# Computational Substitutions in a Two-Helix Minibinder Against a WcbI Domain-Containing Protein

F269 is the most distinctive residue of this site: an aromatic side chain on a target helix, with the small residues G268, G272 and A273 close by. Around it the target offers a greasy strip (V124, M125, A253, L257, I263), the polar S261, and two positive charges, R129 and R250. The target is the polysaccharide biosynthesis enzyme WcbI domain-containing protein from Desulfovibrionales.

Target sequence: MGKRLCILHANCQGPPLLDRLMLSPDFSANYECTVFTNYTREPVPESTLARCSLFLYQHLGPGWGPLASESLLRQLPPDAEHLCIPNMFFKGYWPMWSGESGFDYRCTHLEKYLSMGLPPEQTVMLFLRSDVTRHYDLLELVSESIALERERESHTPIPYLEVIKEGYRDQRLFNTVNHPGKELMNHVAKGVMQHLSLALPEETRLEALGEPFPEFEQPINPKIAQHFGWDFATTDTHYQIYGRTMTYARYVANYVLARQSGITDFIGFLQGASSAI

The binder is a 75-residue minibinder with two helices joined by an acidic linker. Everything here, structures and outcomes alike, comes from computation; no design was made or tested in a laboratory, so real binding remains unknown.

Starting binder sequence: MFDRFDLSDLSFRELIFKEVELMQIYLDWFEKYESSSDDDSDDDDDDIEKVLRSLREEFREIREAKAKKESDESS

Predicted starting complex, target first:
């Protein structure tokens, strides 16, 4: 008897989730999993959906057209099992993150300083010295992120928001707004296994996988961290940036120089700076 | 120390990376400037200020070279 088809339809969180699911002896023995990436608009072929025994998906609303979850679910065989899995997001460490396209990890506050047209060294220094608490209600911005996550959580039977709320002050739980760390990824992976009545792996095997997104730790503004008492993000903290480490101040210098030079692919710029040795 | 290359020999991308390196050096010296201002030594402030001025001039030169590369490529 061959393995049954599992489809995993997700964003960047899909592959690390699959790595964790493969540690379940029941999952790895019974399923062959094919991953489809939702944000690239990758089509899910009708013939693949028709063979699906287990459909794991992050919720996509009706604006996604043929990729909307409701549309894909209607194409499954009637005996296929399906489960809405978490799509974890948190901007509380980066409350001025804009989400606008055209420059990765755009910061609205830093863009105000860039708009002044000053030389890069002055722009960096003015921004690093700025008192963000004079310009923003930081607690309100964190609360808005939590409220958005309550809505995202409502689509899945696997809870995760309480882990964020209870832990985000004590340790870094996200590497970027949509790249959760190992604590959250392991938590939701166990939730998926439990919901599907799959055997859980030994905790040490989950821990041995390490961080799901180890290559890039979006730096955290130490003035925001000081305001909230997050001791893991100081002026001396070094962050992983594609094979190099740097402080928040050095990251801001890279941001300013890339922006003033007309770079639109900031991830590509950071990757190139790391390889320019 | 900062005149190893004629800037006209560097590509636009190479000029950006040189500017990143220079900015990191500038930030290190500026931190020294702030620390020595709290000390009583005025002579150390003069030496640090000379380095900061030299780095600012090098920024200006790099930006001029970048502008020339953009002008050449856009025509």
């Amino acid at each position: 008897m061959g393995k049954r088809l599992c489809i995993l339809h997700a964003n960047c969180q899909g592959p690390p989730l699959l790595d964790r699911l493969m540690l379940s002896p029941d999952f790895s023995a019974n399923y062959e999993c094919t991953v489809f990436t939702n944000y690239t608009r990758e089509p899910v072929p009708e013939s693949t959906l028709a063979r699906c025994s287990l459909f794991l998906y992050q919720h996509l609303g009706p604006g996604w057209g043929p990729l909307a979850s409701e549309s894909l679910l209607r194409q499954l065989p009637p005996d296929a099992e399906h489960l809405c899995i978490p799509n974890m997001f948190f901007k509380g460490y980066w409350p001025m993150w804009s989400g606008e396209s055209g420059f990765d990890y755009r910061c609205t506050h830093l863009e105000k300083y860039l708009s002044m047209g000053l030389p890069p060294e002055q722009t960096v220094m003015l921004f690093l010295r700025s008192d963000v608490t004079r310009h923003y209600d930081l607690l309100e911005l964190v609360s808005e992120s939590i409220a958005l996550e309550r809505e995202r959580e409502s689509h899945t039977p696997i809870p995760y928001l309480e882990v964020i709320k209870e832990g985000y002050r004590d340790q870094r739980l996200f590497n970027t707004v949509n790249h959760p760390g190992k604590e959250l990824m392991n938590h939701v992976a166990k939730g998926v296994m439990q919901h599907l009545s799959l055997a859980l792996p030994e905790e040490t095997r989950l821990e041995a996988l390490g961080e799901p997104f180890p290559e890039f730790e979006q730096p955290i503004n130490p003035k925001i961290a000081q305001h909230f008492g997050w001791d893991f993000a100081t002026t001396d903290t070094h962050y992983q940036i594609y094979g190099r480490t740097m402080t928040y101040a050095r990251y801001v210098a890279n941001y300013v120089l890339a922006r003033q030079s007309g770079i639109t692919d900031f991830i590509g710029f950071l990757q190139g700076a790391s390889s320019a040795i | 120390m900062f005149d190893r290359f004629d800037l006209s020999d560097l590509s636009f991308r190479e000029l950006i990376f040189k500017e990143v390196e220079l900015m990191q050096i500038y930030l290190d010296w500026f931190e020294k400037y702030e620390s020595s201002s709290d000390d009583d030594s005025d002579d150390d402030d003069d030496d640090i200020e000379k380095v900061l001025r030299s780095l600012r001039e090098e920024f200006r030169e790099i930006r001029e070279a970048k502008a020339k590369k953009e002008s050449d490529e856009s025509s």

In the starting model, helix 1 of the binder supplies most of the contacts. F12, I16 and F17 cover the S261, I263 and F269 end; V20 and M23 sit mid-helix against N254, L257, A253 and neighbors; L27 and F30 reach V124 and M125; and E34 forms a salt bridge with R129. Helix 2 adds F59, R63 and K66. This design is the first current lead, and each round makes its substitutions on the current lead.

Round 1. The substitutions are R13→N, E19→F and L27→V, all on helix 1. Together they underperform the current lead in silico, which stays in place. Before the change, binder L27 packs against the target's V124 and M125, E19 lies on L257, and R13 only grazes the F269 region. The variant's complex is not predicted with confidence, so its new contacts cannot be read. V27 is a smaller side chain and may fill the greasy patch less well, but the three effects cannot be separated.

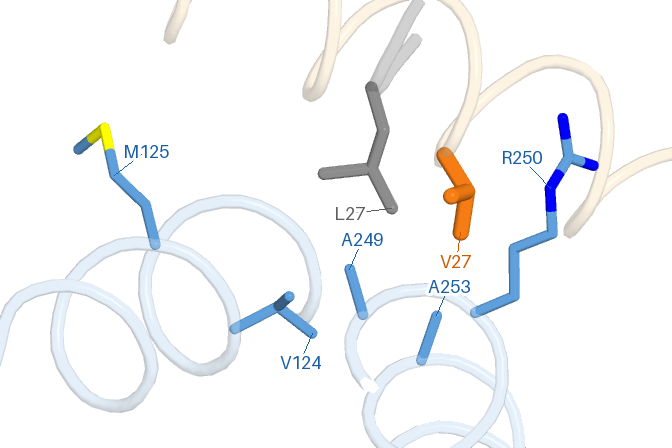
Close-up of L27→V, with the old side chain gray, the new one orange, and target residues V124, M125, A249, R250 and A253 blue. Dashes in these pictures mark polar contacts in a single prediction; only those that persist from model to model count as bonds in the text.

Round 2. F17→H is made alone, on the helix 1 face that meets F269. It outperforms the current lead in silico and becomes the new one. Binder F17 rests on the target's F269, G272 and A273, and H17 is modelled against the same three residues. Histidine keeps an aromatic ring while adding polarity, which may suit this partly exposed-looking mix of aromatic and small residues; the unchanged contact list does not prove it.

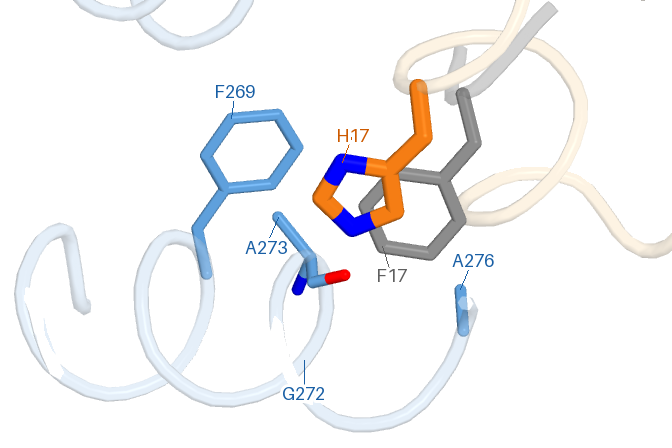
Close-up of F17→H with target residues F269, G272, A273 and A276.

Round 3. F30→Y and E34→N on helix 1 are combined with R63→H on helix 2. The trio underperforms by a large margin in silico, and the current lead is kept. Y30 still lies against the target's M125, as F30 did. The charged positions change more: E34 loses its salt bridge with R129, leaving N34 with only a slight touch, and R63 loses its salt bridge with E121, although H63 still meets P120. Loss of these charge pairs is a likely contributor, though no single substitution can be blamed.

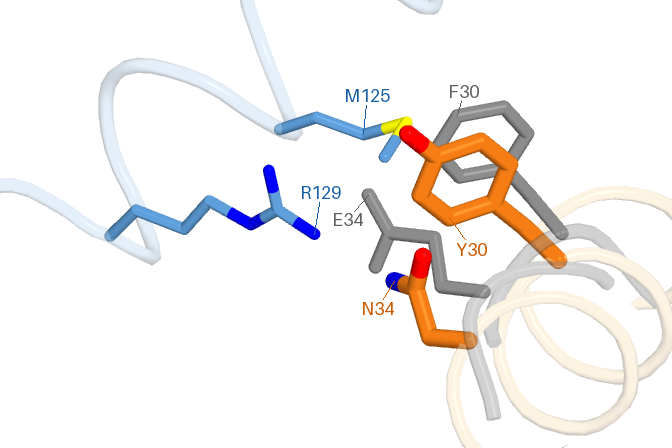
Close-up of F30→Y and E34→N with target residues M125 and R129.

Round 4. Here F12→Y and F30→T on helix 1 join E64→K on helix 2. In silico the set underperforms, and the current lead carries on. Binder Y12 keeps F12's contact with the target's S261 and gains a hydrogen bond to that residue's backbone. T30 still touches M125, and position 64 meets nothing steadily in either version. Threonine offers less greasy surface than phenylalanine, which may cost something at M125, but the combination hides each share.

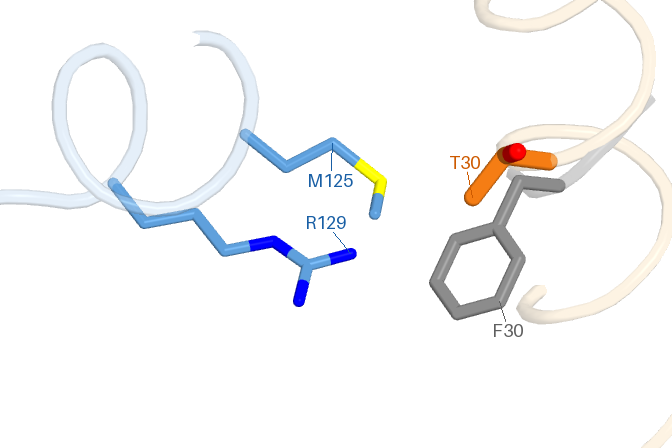
Close-up of F30→T with target residues M125 and R129.

Round 5. E19→Q, a single substitution in the middle of helix 1, underperforms the current lead in silico and is not carried forward. Both E19 and Q19 lie against the target's L257, so the direct contact survives. What disappears is a contact elsewhere, between binder R63 and the target's P120. The swap removes a negative charge at nearly constant size, so charge may matter here, but the contacts do not settle the question.

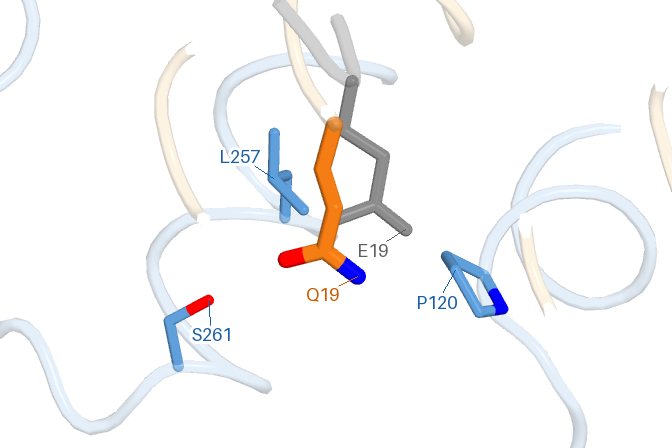
Close-up of E19→Q with target residues P120, L257 and S261.

Round 6. L27→P is tested alone, and it underperforms heavily in silico; the current lead remains. L27 sits within helix 1, against the target's V124 and M125. With P27 the model no longer places the complex confidently. Proline disrupts helices when placed inside them, so the probable damage is to the binder's own shape as well as to the greasy contact.

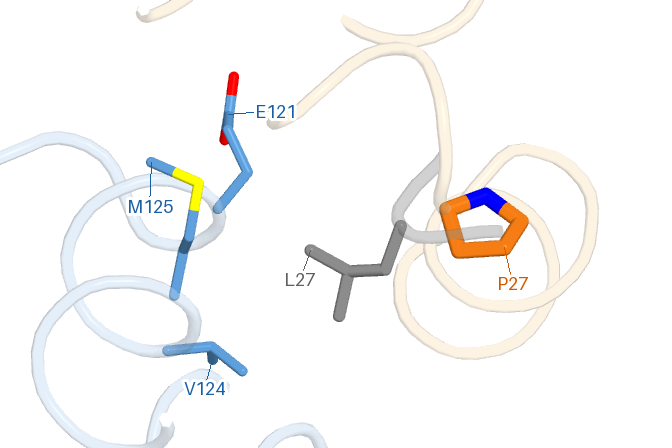
Close-up of L27→P with target residues E121, V124 and M125.

Round 7. Three helix 1 substitutions come together: I16→T, E21→D and M23→L. As a set they outperform the current lead in silico and are all carried forward. T16 keeps I16's contacts with the target's L257, I263 and F269 but gives up S261. D21 forms a salt bridge with R250, which E21 hardly touched. L23 retains P120, E121 and L257 and adds A253. Elsewhere, binder F12 gains I263 and L27 gains E121. The new charge pair is a plausible source of the improvement, but the set does not show which substitution matters most.

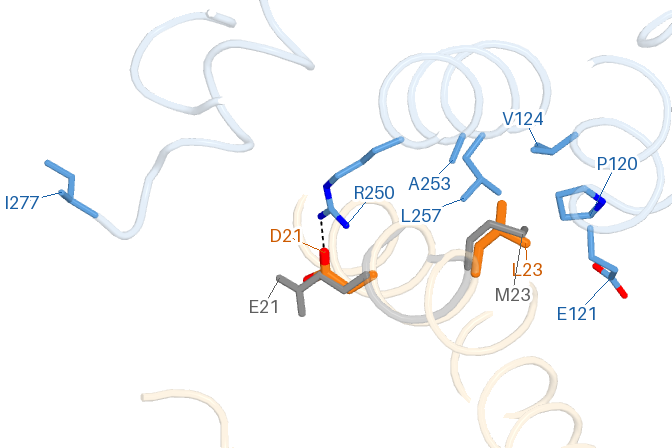
Close-up of M23→L and E21→D with target residues P120, E121, V124, R250, A253, L257 and I277.

Round 8. V20→I adds one carbon to a helix 1 side chain. It underperforms by a wide margin in silico, so V20 stays in the current lead. V20 packs against the target's A253, N254 and L257; the isoleucine variant has no confidently predicted placement. A lack of room for the larger side chain is possible, yet the contacts cannot confirm it.

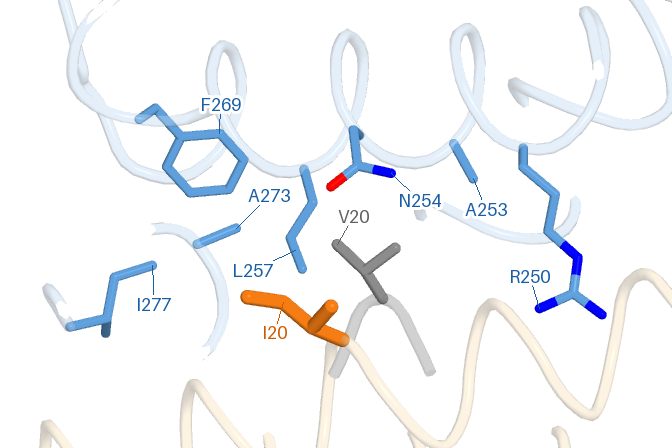
Close-up of V20→I with target residues R250, A253, N254, L257, F269, A273 and I277.

Round 9. Q24→M, again on helix 1, outperforms the current lead in silico and replaces it. Q24 makes only fleeting contact with the target's A249, R250 and A253, whereas M24 packs firmly against A249 and R250. Methionine's longer, greasy side chain probably makes better use of this surface than glutamine's polar one.

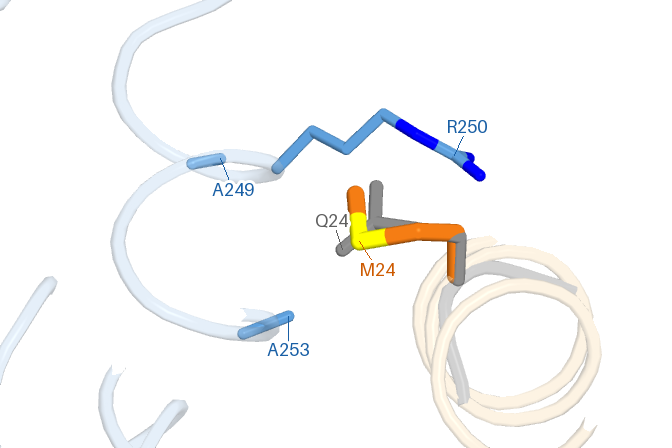
Close-up of Q24→M with target residues A249, R250 and A253.

Round 10. R53→D reverses a charge on helix 2. It performs on a par with the current lead in silico and is not adopted. Neither R53 nor D53 has a steady contact with the target, which fits the lack of effect.

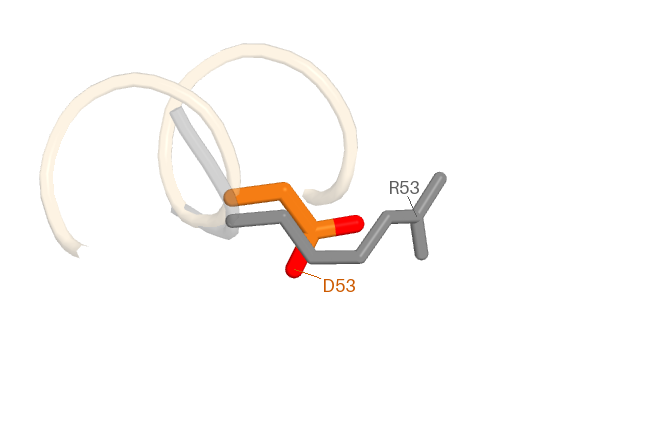
Close-up of R53→D, with no target residue close enough to be drawn.

Round 11. E19→D and E34→R on helix 1 are joined by R63→Y on helix 2. The group falls far short of the current lead in silico, and that lead is retained. Beforehand, E19 meets the target's L257, E34 pairs with R129, and R63 only brushes P120. No confident placement is predicted afterward. R34 would set positive charge against the positive R129, a likely penalty, though the other two substitutions may contribute.

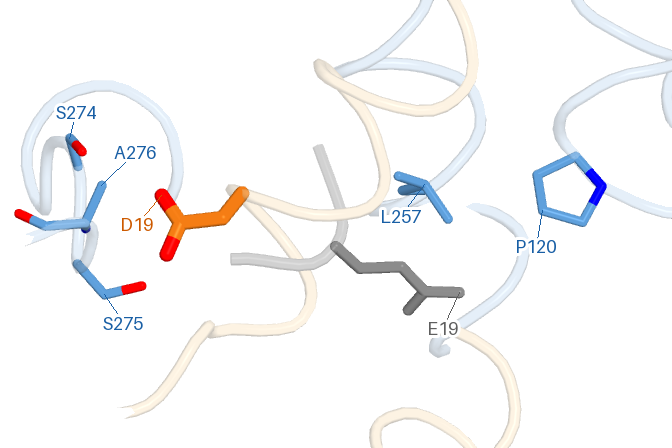
Close-up of E19→D, the variant laid onto the earlier design's pose, with target residues P120, L257, S274, S275 and A276.

Round 12. R13→I, K18→H and Y26→W all fall on helix 1. Combined, they underperform severely in silico, leaving the current lead unchanged. R13 had been resting on the target's I263 and Y26 on E121, while K18 had no steady partner. The variant's placement is uncertain, and the contacts do not reveal which substitution is responsible.

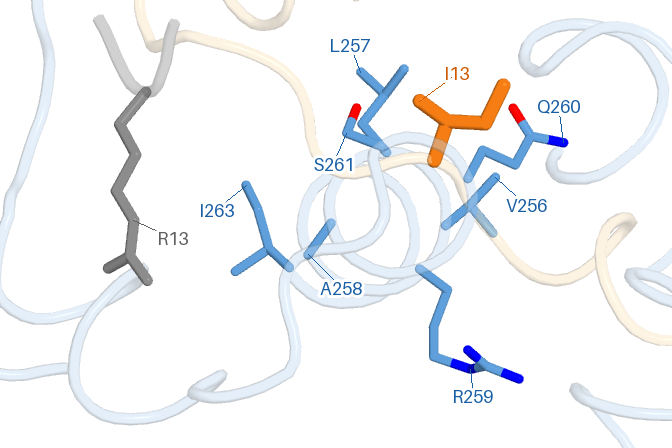
Close-up of R13→I, the variant laid onto the earlier design's pose, with target residues V256, L257, A258, R259, Q260, S261 and I263.

Round 13. K66→H alters a single helix 2 residue. It underperforms strongly in silico, and K66 is kept. The lysine hydrogen-bonds to the target's S261; the histidine scarcely reaches it. Histidine is shorter, which probably explains the lost bond.

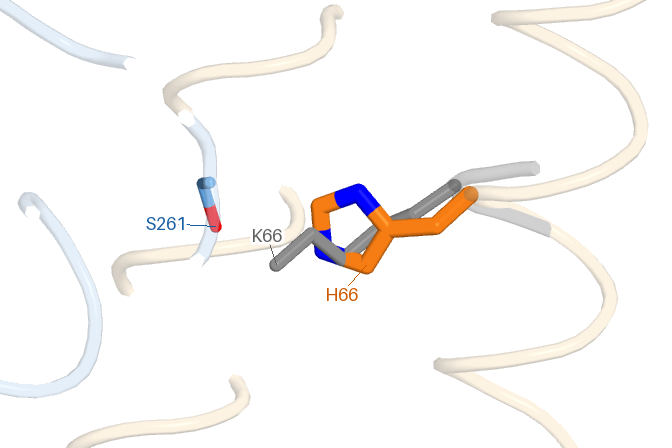
Close-up of K66→H with target residue S261.

Round 14. D21→N removes the negative charge introduced in round 7. In silico it is level with the current lead, which keeps D21. The salt bridge to the target's R250 becomes a hydrogen bond to the same residue, suggesting that a polar partner can serve about as well as a charged one here.

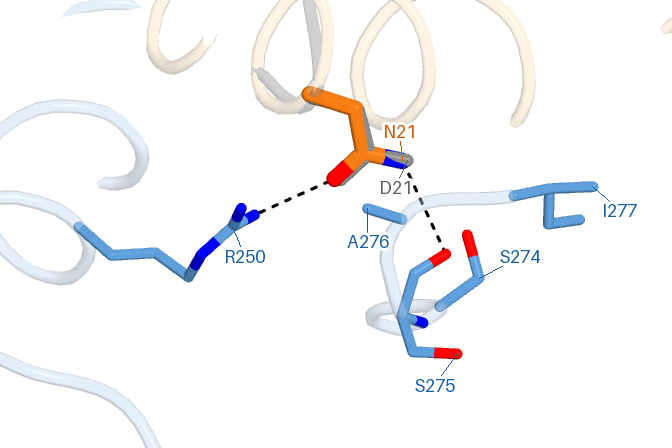
Close-up of D21→N with target residues R250, S274, S275, A276 and I277.

Round 15. E14→Y places a bulky aromatic near the start of helix 1. It underperforms by a large margin in silico, and E14 remains. E14 packs against the target's S275, but the tyrosine version has no confident predicted placement. The much larger ring may be hard to accommodate beside this small residue.

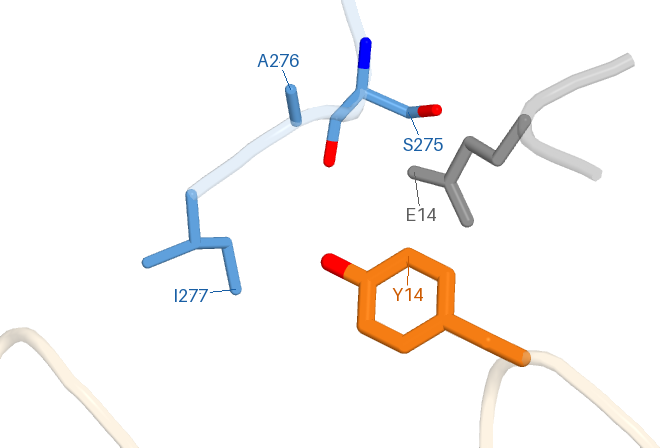
Close-up of E14→Y, the variant laid onto the earlier design's pose, with target residues S275, A276 and I277.

Round 16. D21→V returns to the position facing the target's R250. This time the substitution underperforms greatly in silico, and D21 holds its place in the current lead. Valine can form neither the salt bridge of D21 nor the hydrogen bond of N21, and confidence in the placement is lost. Beside a positive charge, the lack of a polar group is the likely problem.

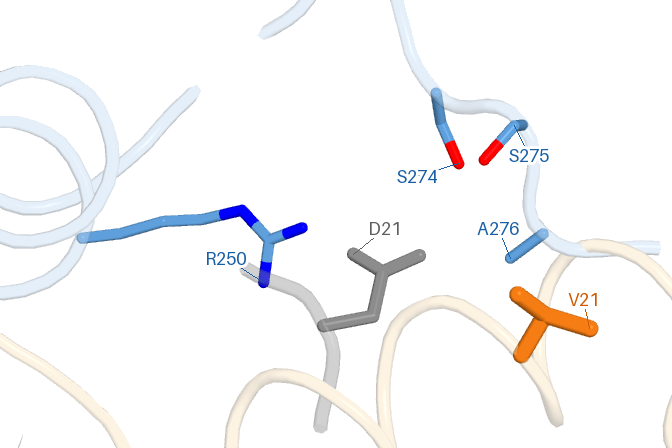
Close-up of D21→V, the variant laid onto the earlier design's pose, with target residues R250, S274, S275 and A276.

Round 17. A65→H, on helix 2, matches the current lead in silico and is not carried forward. Position 65 has no steady target contact before or after, consistent with a neutral result.

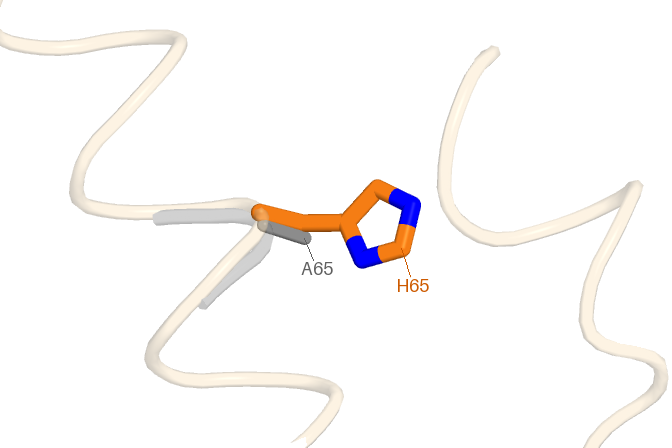
Close-up of A65→H, with no target residue close enough to be drawn.

The overall best is therefore the design from round 9, carrying F17→H, I16→T, E21→D, M23→L and Q24→M. It outperforms the starting binder by a large margin in silico, and its interface is modelled with confidence.

Final binder sequence: MFDRFDLSDLSFRELTHKEVDLLMIYLDWFEKYESSSDDDSDDDDDDIEKVLRSLREEFREIREAKAKKESDESS

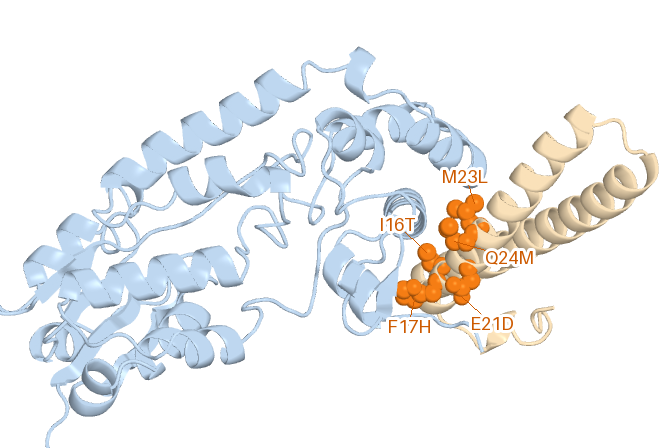
The whole final complex, target pale blue and binder pale orange, with the side chains that differ from the start as orange spheres.

What this target wants, as far as the predictions show, is one well-formed helix carrying most of the interface, with a second helix helping. Near F269, histidine at position 17 is favored over phenylalanine, and the final model also gives it a hydrogen bond to F269's backbone. Along the greasy strip, the predictions favor V20, L23, M24 and L27, though L23 was tested only in company. Position 20 does not tolerate isoleucine, and position 27 does not tolerate proline.

Polar partners matter too. Position 21 should offer R250 an acid or an amide, not a plain greasy side chain. K66 should be kept for S261, and E14 should not become tyrosine. E19 is preferred to glutamine, for reasons the contacts leave open. Keeping E34 opposite R129 looks sensible, as does keeping F30 at M125, but their replacements were only tried in groups. Positions 53 and 65, away from the target, appear free to vary, at least for the substitutions tried.